Client: A lysine on one loop of my target, an ASCH domain-containing protein, is surrounded by side chains from the starting minibinder.

The target sequence is: MKFTAMKILTLIIKQKWFDAILSGEKTVETREVRPTNTKYISYRDNNTGKVYKKDSDVPESAWDSEKGVDTVINHYDAIQFWVGYEKNRPGALVEVKGVELVDVCDEETKEPIVYEHNGNEYTMTEIDYHLGKVIEKMNC

The starting binder is: MLGFDPYRERLLRRLEKDAELLLTLEFYLDDGRFIIVIRIYRFRDDVVVVIDVFERRGGRLRLRSSYIRVFSASSR

The two are predicted to dock like this:
């Protein structure tokens, strides 16, 4: 038998949404995904299989290759939510049941909205964490 | 391009360039919260069905899911 430590993502959340998670009203946590934020995705060089946290760390030869670079969703088993930054702030550890990257699209064309960062083209993307049970509460 | 599904984007680009669009159906569900767009293409000897599920949320349209099925005429 093998014991593996739980991988936890820590997020700050406002009281209103925290309460909605605890009540079960809110079952999906959505965050913007940008190349400047390394929490949510990483970048795989498909030639070597090596994974980098920042798009700027990926060798230019990988970007130029036919195999290219793919996004990889960072794995988390649960989210630790905290309401604010105070020492005795409310918190909850909540199971992650699923995760999806979602493109934001133009209302008229239904095409993904596109932007550039460090010479690479990206879609405007959000990440949806599908929440499961509340594992533990803190300072509630 | 890095994003939701680069394989889907490459396939759709090819279909738009080289395939015949046979039919587009749009369904508005849950008071317009979800929009399902079904596109059916003829691509060579194949029929390709693309089903996109959009969610309208917070003033944004989001591509939530995409399903692609290929039906080949060469089946025995």
């Amino acid at each position: 038998m093998k014991f593996t430590a739980m991988k936890i993502l820590t997020l700050i959340i406002k009281q209103k949404w925290f309460d909605a998670i605890l009540s079960g009203e809110k079952t999906v946590e959505t965050r913007e995904v940008r190349p400047t934020n390394t929490k949510y995705i990483s970048y795989r060089d498909n030639n070597t299989g090596k994974v980098y946290k920042k798009d700027s760390d990926v060798p230019e030869s990988a970007w130029d290759s036919e195999k290219g670079v793919d996004t990889v969703i960072n794995h988390y088993d649960a989210i630790q939510f905290w309401v604010g930054y105070e020492k005795n702030r409310p918190g909850a550890l909540v199971e992650v049941k699923g995760v999806e990257l979602v493109d934001v699209c133009d209302e008229e064309t239904k095409e993904p909205i596109v932007y550039e960062h460090n010479g690479n083209e990206y879609t405007m993307t959000e990440i949806d964490y599908h929440l499961g049970k509340v594992i533990e509460k803190m300072n509630c | 391009m890095l994003g939701f599904d680069p394989y889907r984007e490459r396939l759709l680009r090819r279909l738009e360039k080289d395939a015949e669009l046979l039919l587009t159906l749009e369904f508005y569900l849950d008071d317009g919260r979800f929009i399902i767009v079904i596109r059916i293409y003829r691509f060579r000897d194949d029929v390709v069905v693309v089903i996109d599920v959009f969610e309208r949320r917070g003033g944004r349209l989001r591509l939530r899911s995409s399903y692609i099925r290929v039906f080949s005429a060469s089946s025995r």

Consultant: That is the target's Lys110. The binder's Ile35, Val37, Phe54 and Leu61 lie against it, and binder Glu26 pairs with its charge. Nearby, the binder's fourth strand makes backbone hydrogen bonds to target Asp103 and Cys105. All the structures and binding effects we discuss are predicted by computation, and none is measured. Each candidate is compared with the parent, the best design up to that point.

Client: What comes of Glu26Lys with Leu63Val in the binder?

Consultant: The pair is strongly disfavored by the calculation, and no reliable bound arrangement emerges. Glu26, on the first strand, forms a salt bridge with target Lys110 in the parent, so a lysine there may turn attraction into repulsion. Leu63 supplies the backbone bond to target Asp103, however, and the two effects cannot be separated.

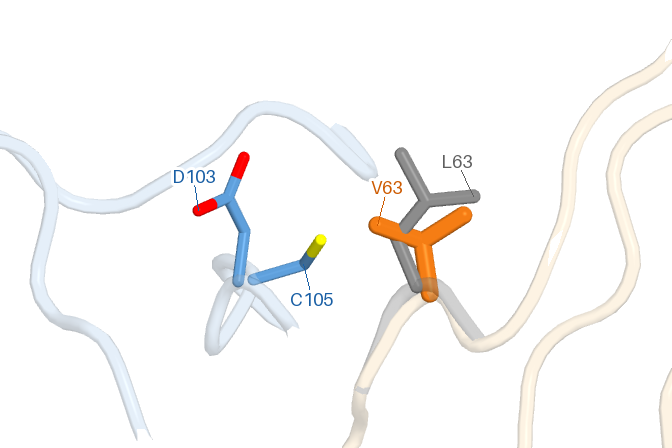
Leu63Val is shown near target Asp103 and Cys105, with the old side chain gray, the new one orange and target residues blue. In every panel, a dashed line is a polar contact in that particular model; the text goes by what most predictions agree on, which may be fewer bonds.

Client: And Glu9Tyr with Leu63Asn?

Consultant: That candidate is about level with the parent, which stays. On the first helix, Glu9 sits close to the like charge of target Asp103, whereas tyrosine rests against target Pro112. Asn63 keeps the bond to Asp103, which involves only backbone atoms and so need not depend on leucine.

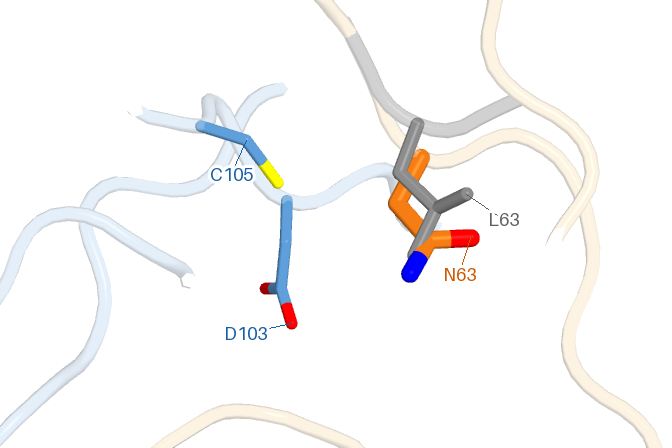
Leu63Asn appears beside target Asp103 and Cys105.

Client: How do Glu16Phe and Arg57Asp fare?

Consultant: The score hardly moves, and neither is kept. Helix position 16 has no persistent contact with the target as either residue. On the third strand, Asp57 gives up the arginine's hydrogen bond to target Thr30, which suggests that this bond is dispensable.

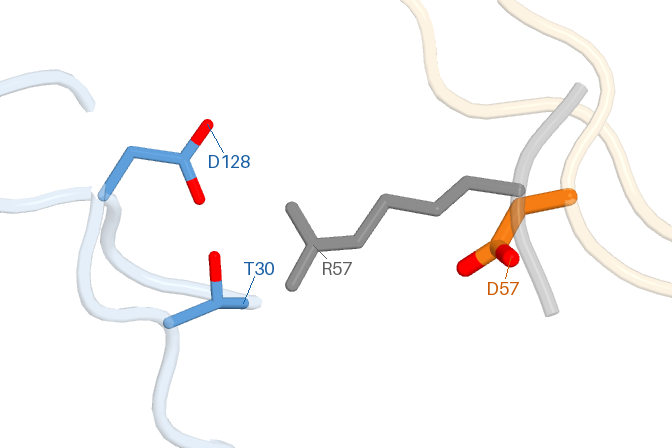
Arg57Asp is drawn with target Thr30 and Asp128.

Client: What about Ile35Lys, Leu61Phe and Arg62Met together?

Consultant: This candidate is far inferior by the score and cannot be placed on the target with confidence. In the parent, Ile35 and Leu61 touch target Lys110, while Arg62 forms salt bridges with target Glu126 and Asp128. Putting a positive charge beside Lys110 could hurt, as could removing one from the acidic pair, but no single change can be blamed.

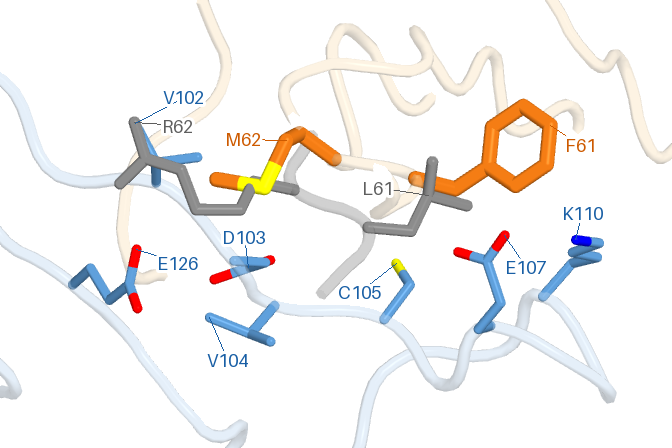
Leu61Phe and Arg62Met are shown among target Val102, Cys105, Glu107, Lys110 and Glu126.

Client: What does Leu61Thr do alone?

Consultant: The calculation disfavors it. Threonine preserves the fourth strand's backbone bond to target Cys105 but loses the leucine's packing against target Glu107 and Lys110. Binder Glu26 and Val37 also lose touch with Lys110. Lysine and glutamate carry nonpolar carbons beneath their charged tips, and a short, polar threonine probably covers these poorly.

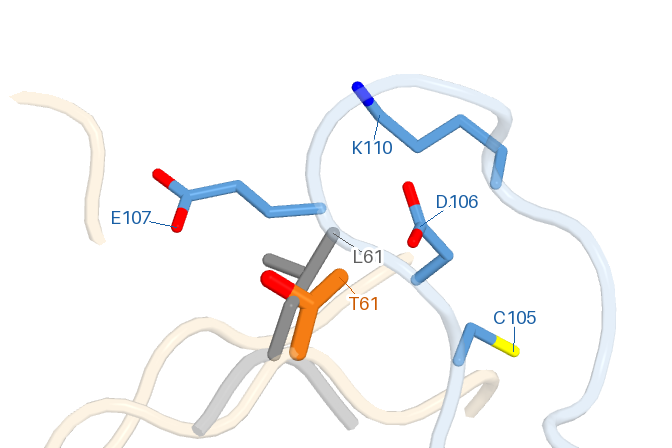
Leu61Thr is seen with target Cys105, Asp106, Glu107 and Lys110.

Client: Suppose the changes are Gly3Pro, Phe54Tyr and Arg57Asp?

Consultant: The result is essentially a tie, so the parent stands. Gly3, in the binder's opening loop, only grazes the target, while Pro3 makes a backbone hydrogen bond to target Thr71. Tyr54 lies against target Cys105 and Lys110 just as phenylalanine does. Asp57 loses the bond to target Thr30 and approaches the like charge of target Glu126. Gains and losses may cancel, or all may be small.

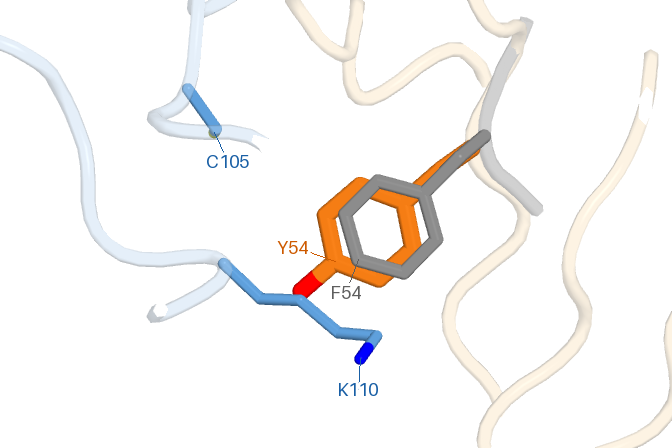
Phe54Tyr is pictured with target Cys105 and Lys110.

Client: How does Arg56His compare?

Consultant: It is neither favored nor disfavored to any clear degree, and is not adopted. This third-strand arginine forms a salt bridge with target Glu107, and histidine offers a hydrogen bond to the same residue. A polar partner seems sufficient in this setting.

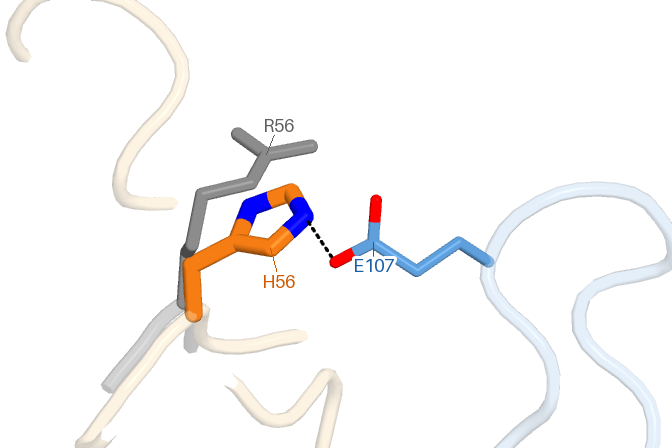
Arg56His is shown next to target Glu107.

Client: And Phe4Asn, Arg62His and Leu63Val?

Consultant: By the score they are greatly inferior, with no trustworthy model of the complex. The parent has Phe4 against target Leu101, Arg62 paired with target Glu126 and Asp128, and Leu63 bonded to target Asp103. The changes may weaken several neighboring contacts at once, but their shares are unknown.

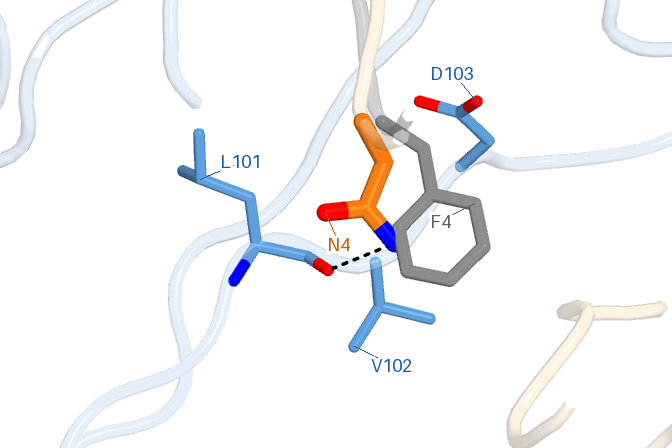
Phe4Asn appears with target Leu101, Val102 and Asp103.

Client: What happens with Asp5Asn and Leu61Phe?

Consultant: This candidate is superior by the score and becomes the parent. Phe61 retains the backbone bond to target Cys105 and the packing against Glu107 and Lys110, and it now lies against Cys105 too. Loop position 5 has no lasting contact before or after. Elsewhere, binder Met1 reaches target Val114. The larger ring may fill the site more fully, or shedding a negative charge may suit this acidic surface; neither change is isolated.

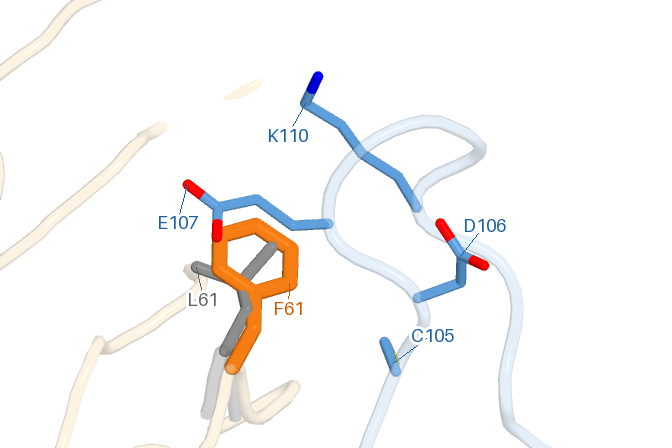
Leu61Phe is drawn beside target Cys105, Asp106, Glu107 and Lys110.

Client: On that parent, what does Phe54Pro do?

Consultant: It is heavily disfavored by the calculation. Phe54 touches target Cys105 and Lys110, whereas proline holds no steady contact. The binder shifts, and its Met1 and Leu2 lose contacts as well. Proline lacks the backbone hydrogen used in strand pairing, so it plausibly distorts the third strand besides removing the packing.

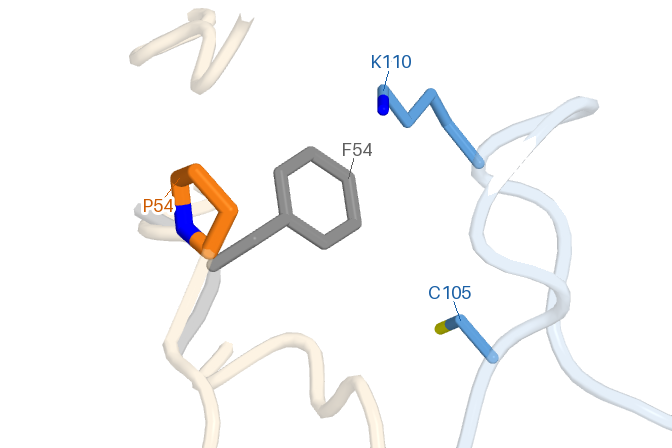
Phe54Pro is shown with target Cys105 and Lys110.

Client: How about Arg62His with Leu63Gln?

Consultant: That combination is far inferior to the parent by the score. His62 still touches target Val102, adds Val104 and hydrogen-bonds to Glu126, but the arginine's salt bridges to Glu126 and Asp128 are gone. Gln63 keeps the backbone bond to target Asp103. I suspect that a mostly neutral histidine serves two acids poorly, although glutamine may contribute to the loss.

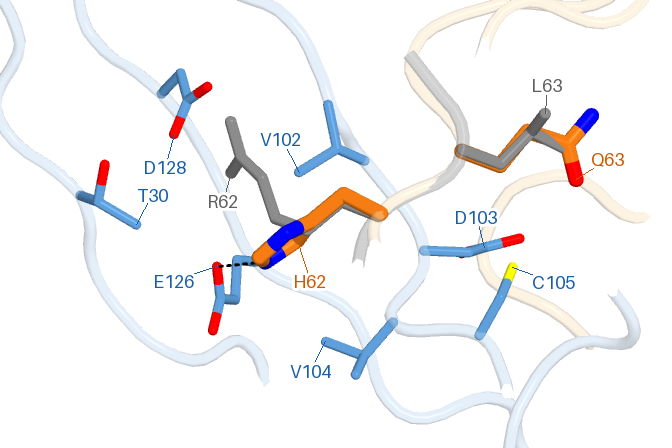
Arg62His and Leu63Gln appear among target Val102, Asp103, Val104, Glu126 and Asp128.

Client: What is the verdict on Phe4Ala?

Consultant: The calculation favors it, and it is carried forward. In this parent, Phe4 touches target Leu101, Val102 and Asp103, with a backbone hydrogen bond to the last. Alanine keeps that bond and the first two contacts, while neighboring Gly3 gains a backbone hydrogen bond to target Thr71. A methyl group appears to be enough, and removing the ring may let the loop settle against the target.

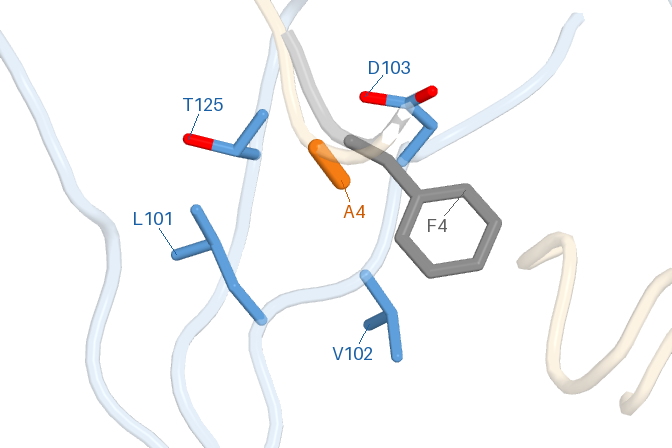
Phe4Ala is pictured with target Leu101, Val102, Asp103 and Thr125.

Client: And Leu2Pro, Phe54Leu and Phe61Leu together?

Consultant: They are superior by the score, and all three enter the parent. Pro2 keeps the leucine's packing against target Tyr43, Trp63 and Tyr122 and its backbone bond to Thr123, but gives up contacts with Val69, Asp70 and Thr71 and the bond to Glu121. Binder Met1 gains a backbone bond to target Val69. Leu54 and Leu61 touch the same target residues as the phenylalanines they replace, while binder Glu26 loses its salt bridge to Lys110. Proline sits well against aromatic rings and may stiffen the loop, but the credit belongs to the set.

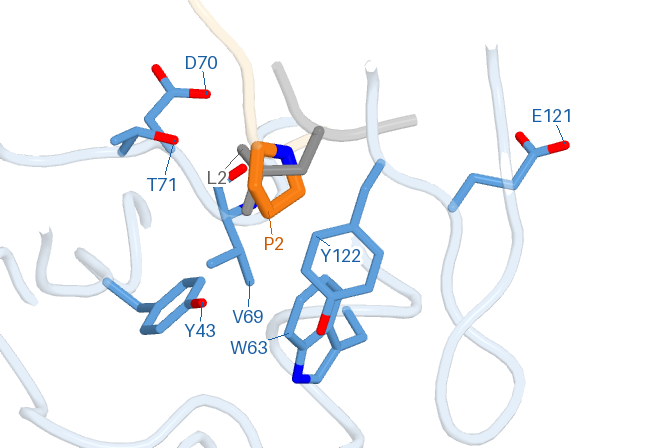
Leu2Pro is shown among target Tyr43, Trp63, Val69, Asp70, Thr71, Glu121 and Tyr122.

Client: Where does Leu63Asp land?

Consultant: It is inferior by the score. The backbone bond to target Asp103 survives, but binder Asn5 loses the hydrogen bond it now makes to that residue, and Leu54 leaves target Cys105. Since the similarly sized asparagine appears tolerated in an earlier candidate, the likely trouble is a negative charge so near Asp103.

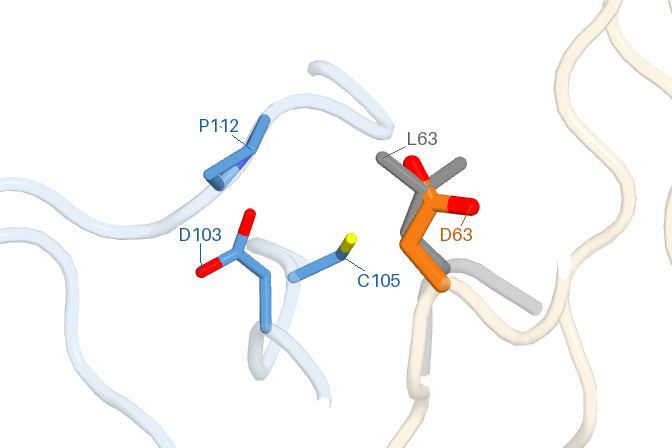
Leu63Asp is drawn with target Asp103, Cys105 and Pro112.

Client: What of Ala4Val with Arg56His?

Consultant: The calculation disfavors them by a wide margin. Val4 still touches target Leu101, Val102 and Asp103 but loses the backbone hydrogen bond to Asp103, and binder Met1 and Asn5 lose hydrogen bonds too. His56 again swaps a salt bridge for a hydrogen bond to target Glu107. That change alone makes little difference on the starting design, so suspicion falls on valine. The bulkier phenylalanine can keep the backbone bond, which points to branching next to the backbone more than to size.

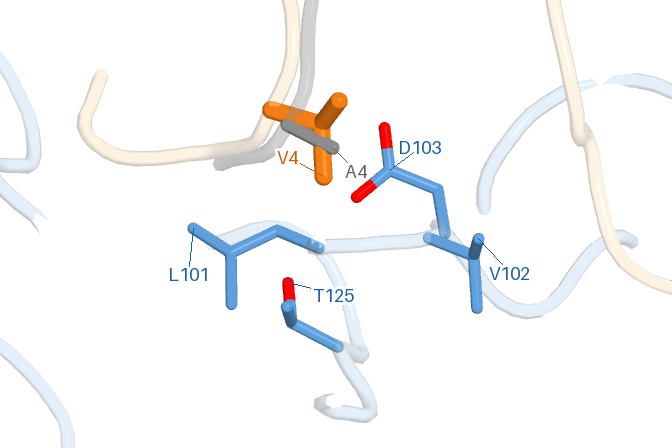
Ala4Val appears beside target Leu101, Val102, Asp103 and Thr125.

Client: How does Pro6Phe do?

Consultant: It is roughly equal by the score, and the parent is retained. Pro6, on the first helix, rests against target Asp70. Phenylalanine reaches target Val69 as well, but binder Arg10 loses its salt bridge with Asp70, which may offset the added packing.

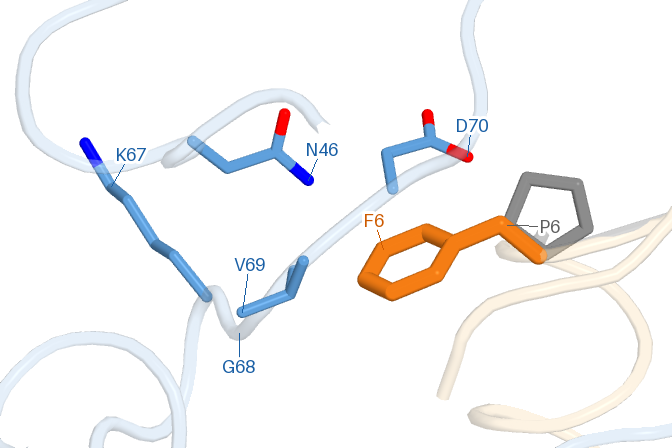
Pro6Phe is shown with target Asn46, Lys67, Gly68, Val69 and Asp70.

Client: Which design is best overall?

Consultant: It is the current parent, far superior to the start by the score and with a confidently predicted interface. It carries Leu2Pro, Phe4Ala, Asp5Asn and Phe54Leu, with position 61 back at leucine.

Its sequence is: MPGANPYRERLLRRLEKDAELLLTLEFYLDDGRFIIVIRIYRFRDDVVVVIDVLERRGGRLRLRSSYIRVFSASSR

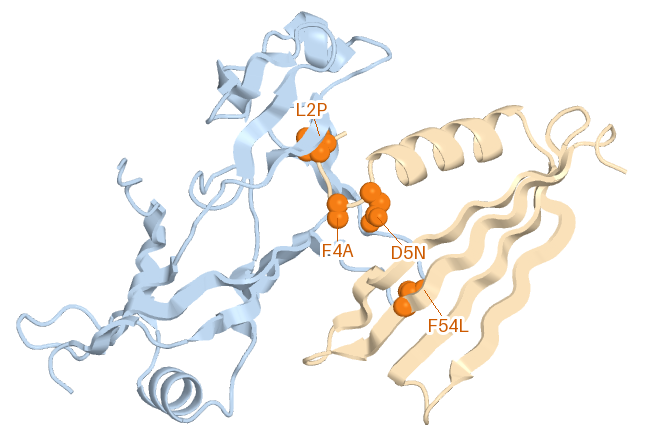
The whole final complex has the target in pale blue and the binder in pale orange, with side chains that differ from the start as orange spheres.

Client: So what does this target want from a binder?

Consultant: The predictions favor backbone hydrogen bonds in two places: from binder positions 61 and 63 to target Cys105 and Asp103, and from the opening loop to target Val69, Thr71, Asp103 and Thr123. In that loop, alanine is the preferred residue tried at 4, while proline at 2, facing the target's aromatic cluster, and asparagine at 5 belong to favored combinations.

Around target Lys110, the favored designs have nonpolar side chains at 35, 37, 54 and 61, with leucine or phenylalanine at the last two. They also keep arginines at 60, 62 and 64 opposite the target's acidic patch of Glu100, Glu126 and Asp128. Every candidate replacing Arg62 is far inferior, though each has other changes too. Positions 6, 16, 56 and 57 look more forgiving.

The predictions argue against proline at 54, threonine at 61 and aspartate at 63. Less certainly, because those changes come with others, they also discourage valine at 4 and new lysines facing target Lys110.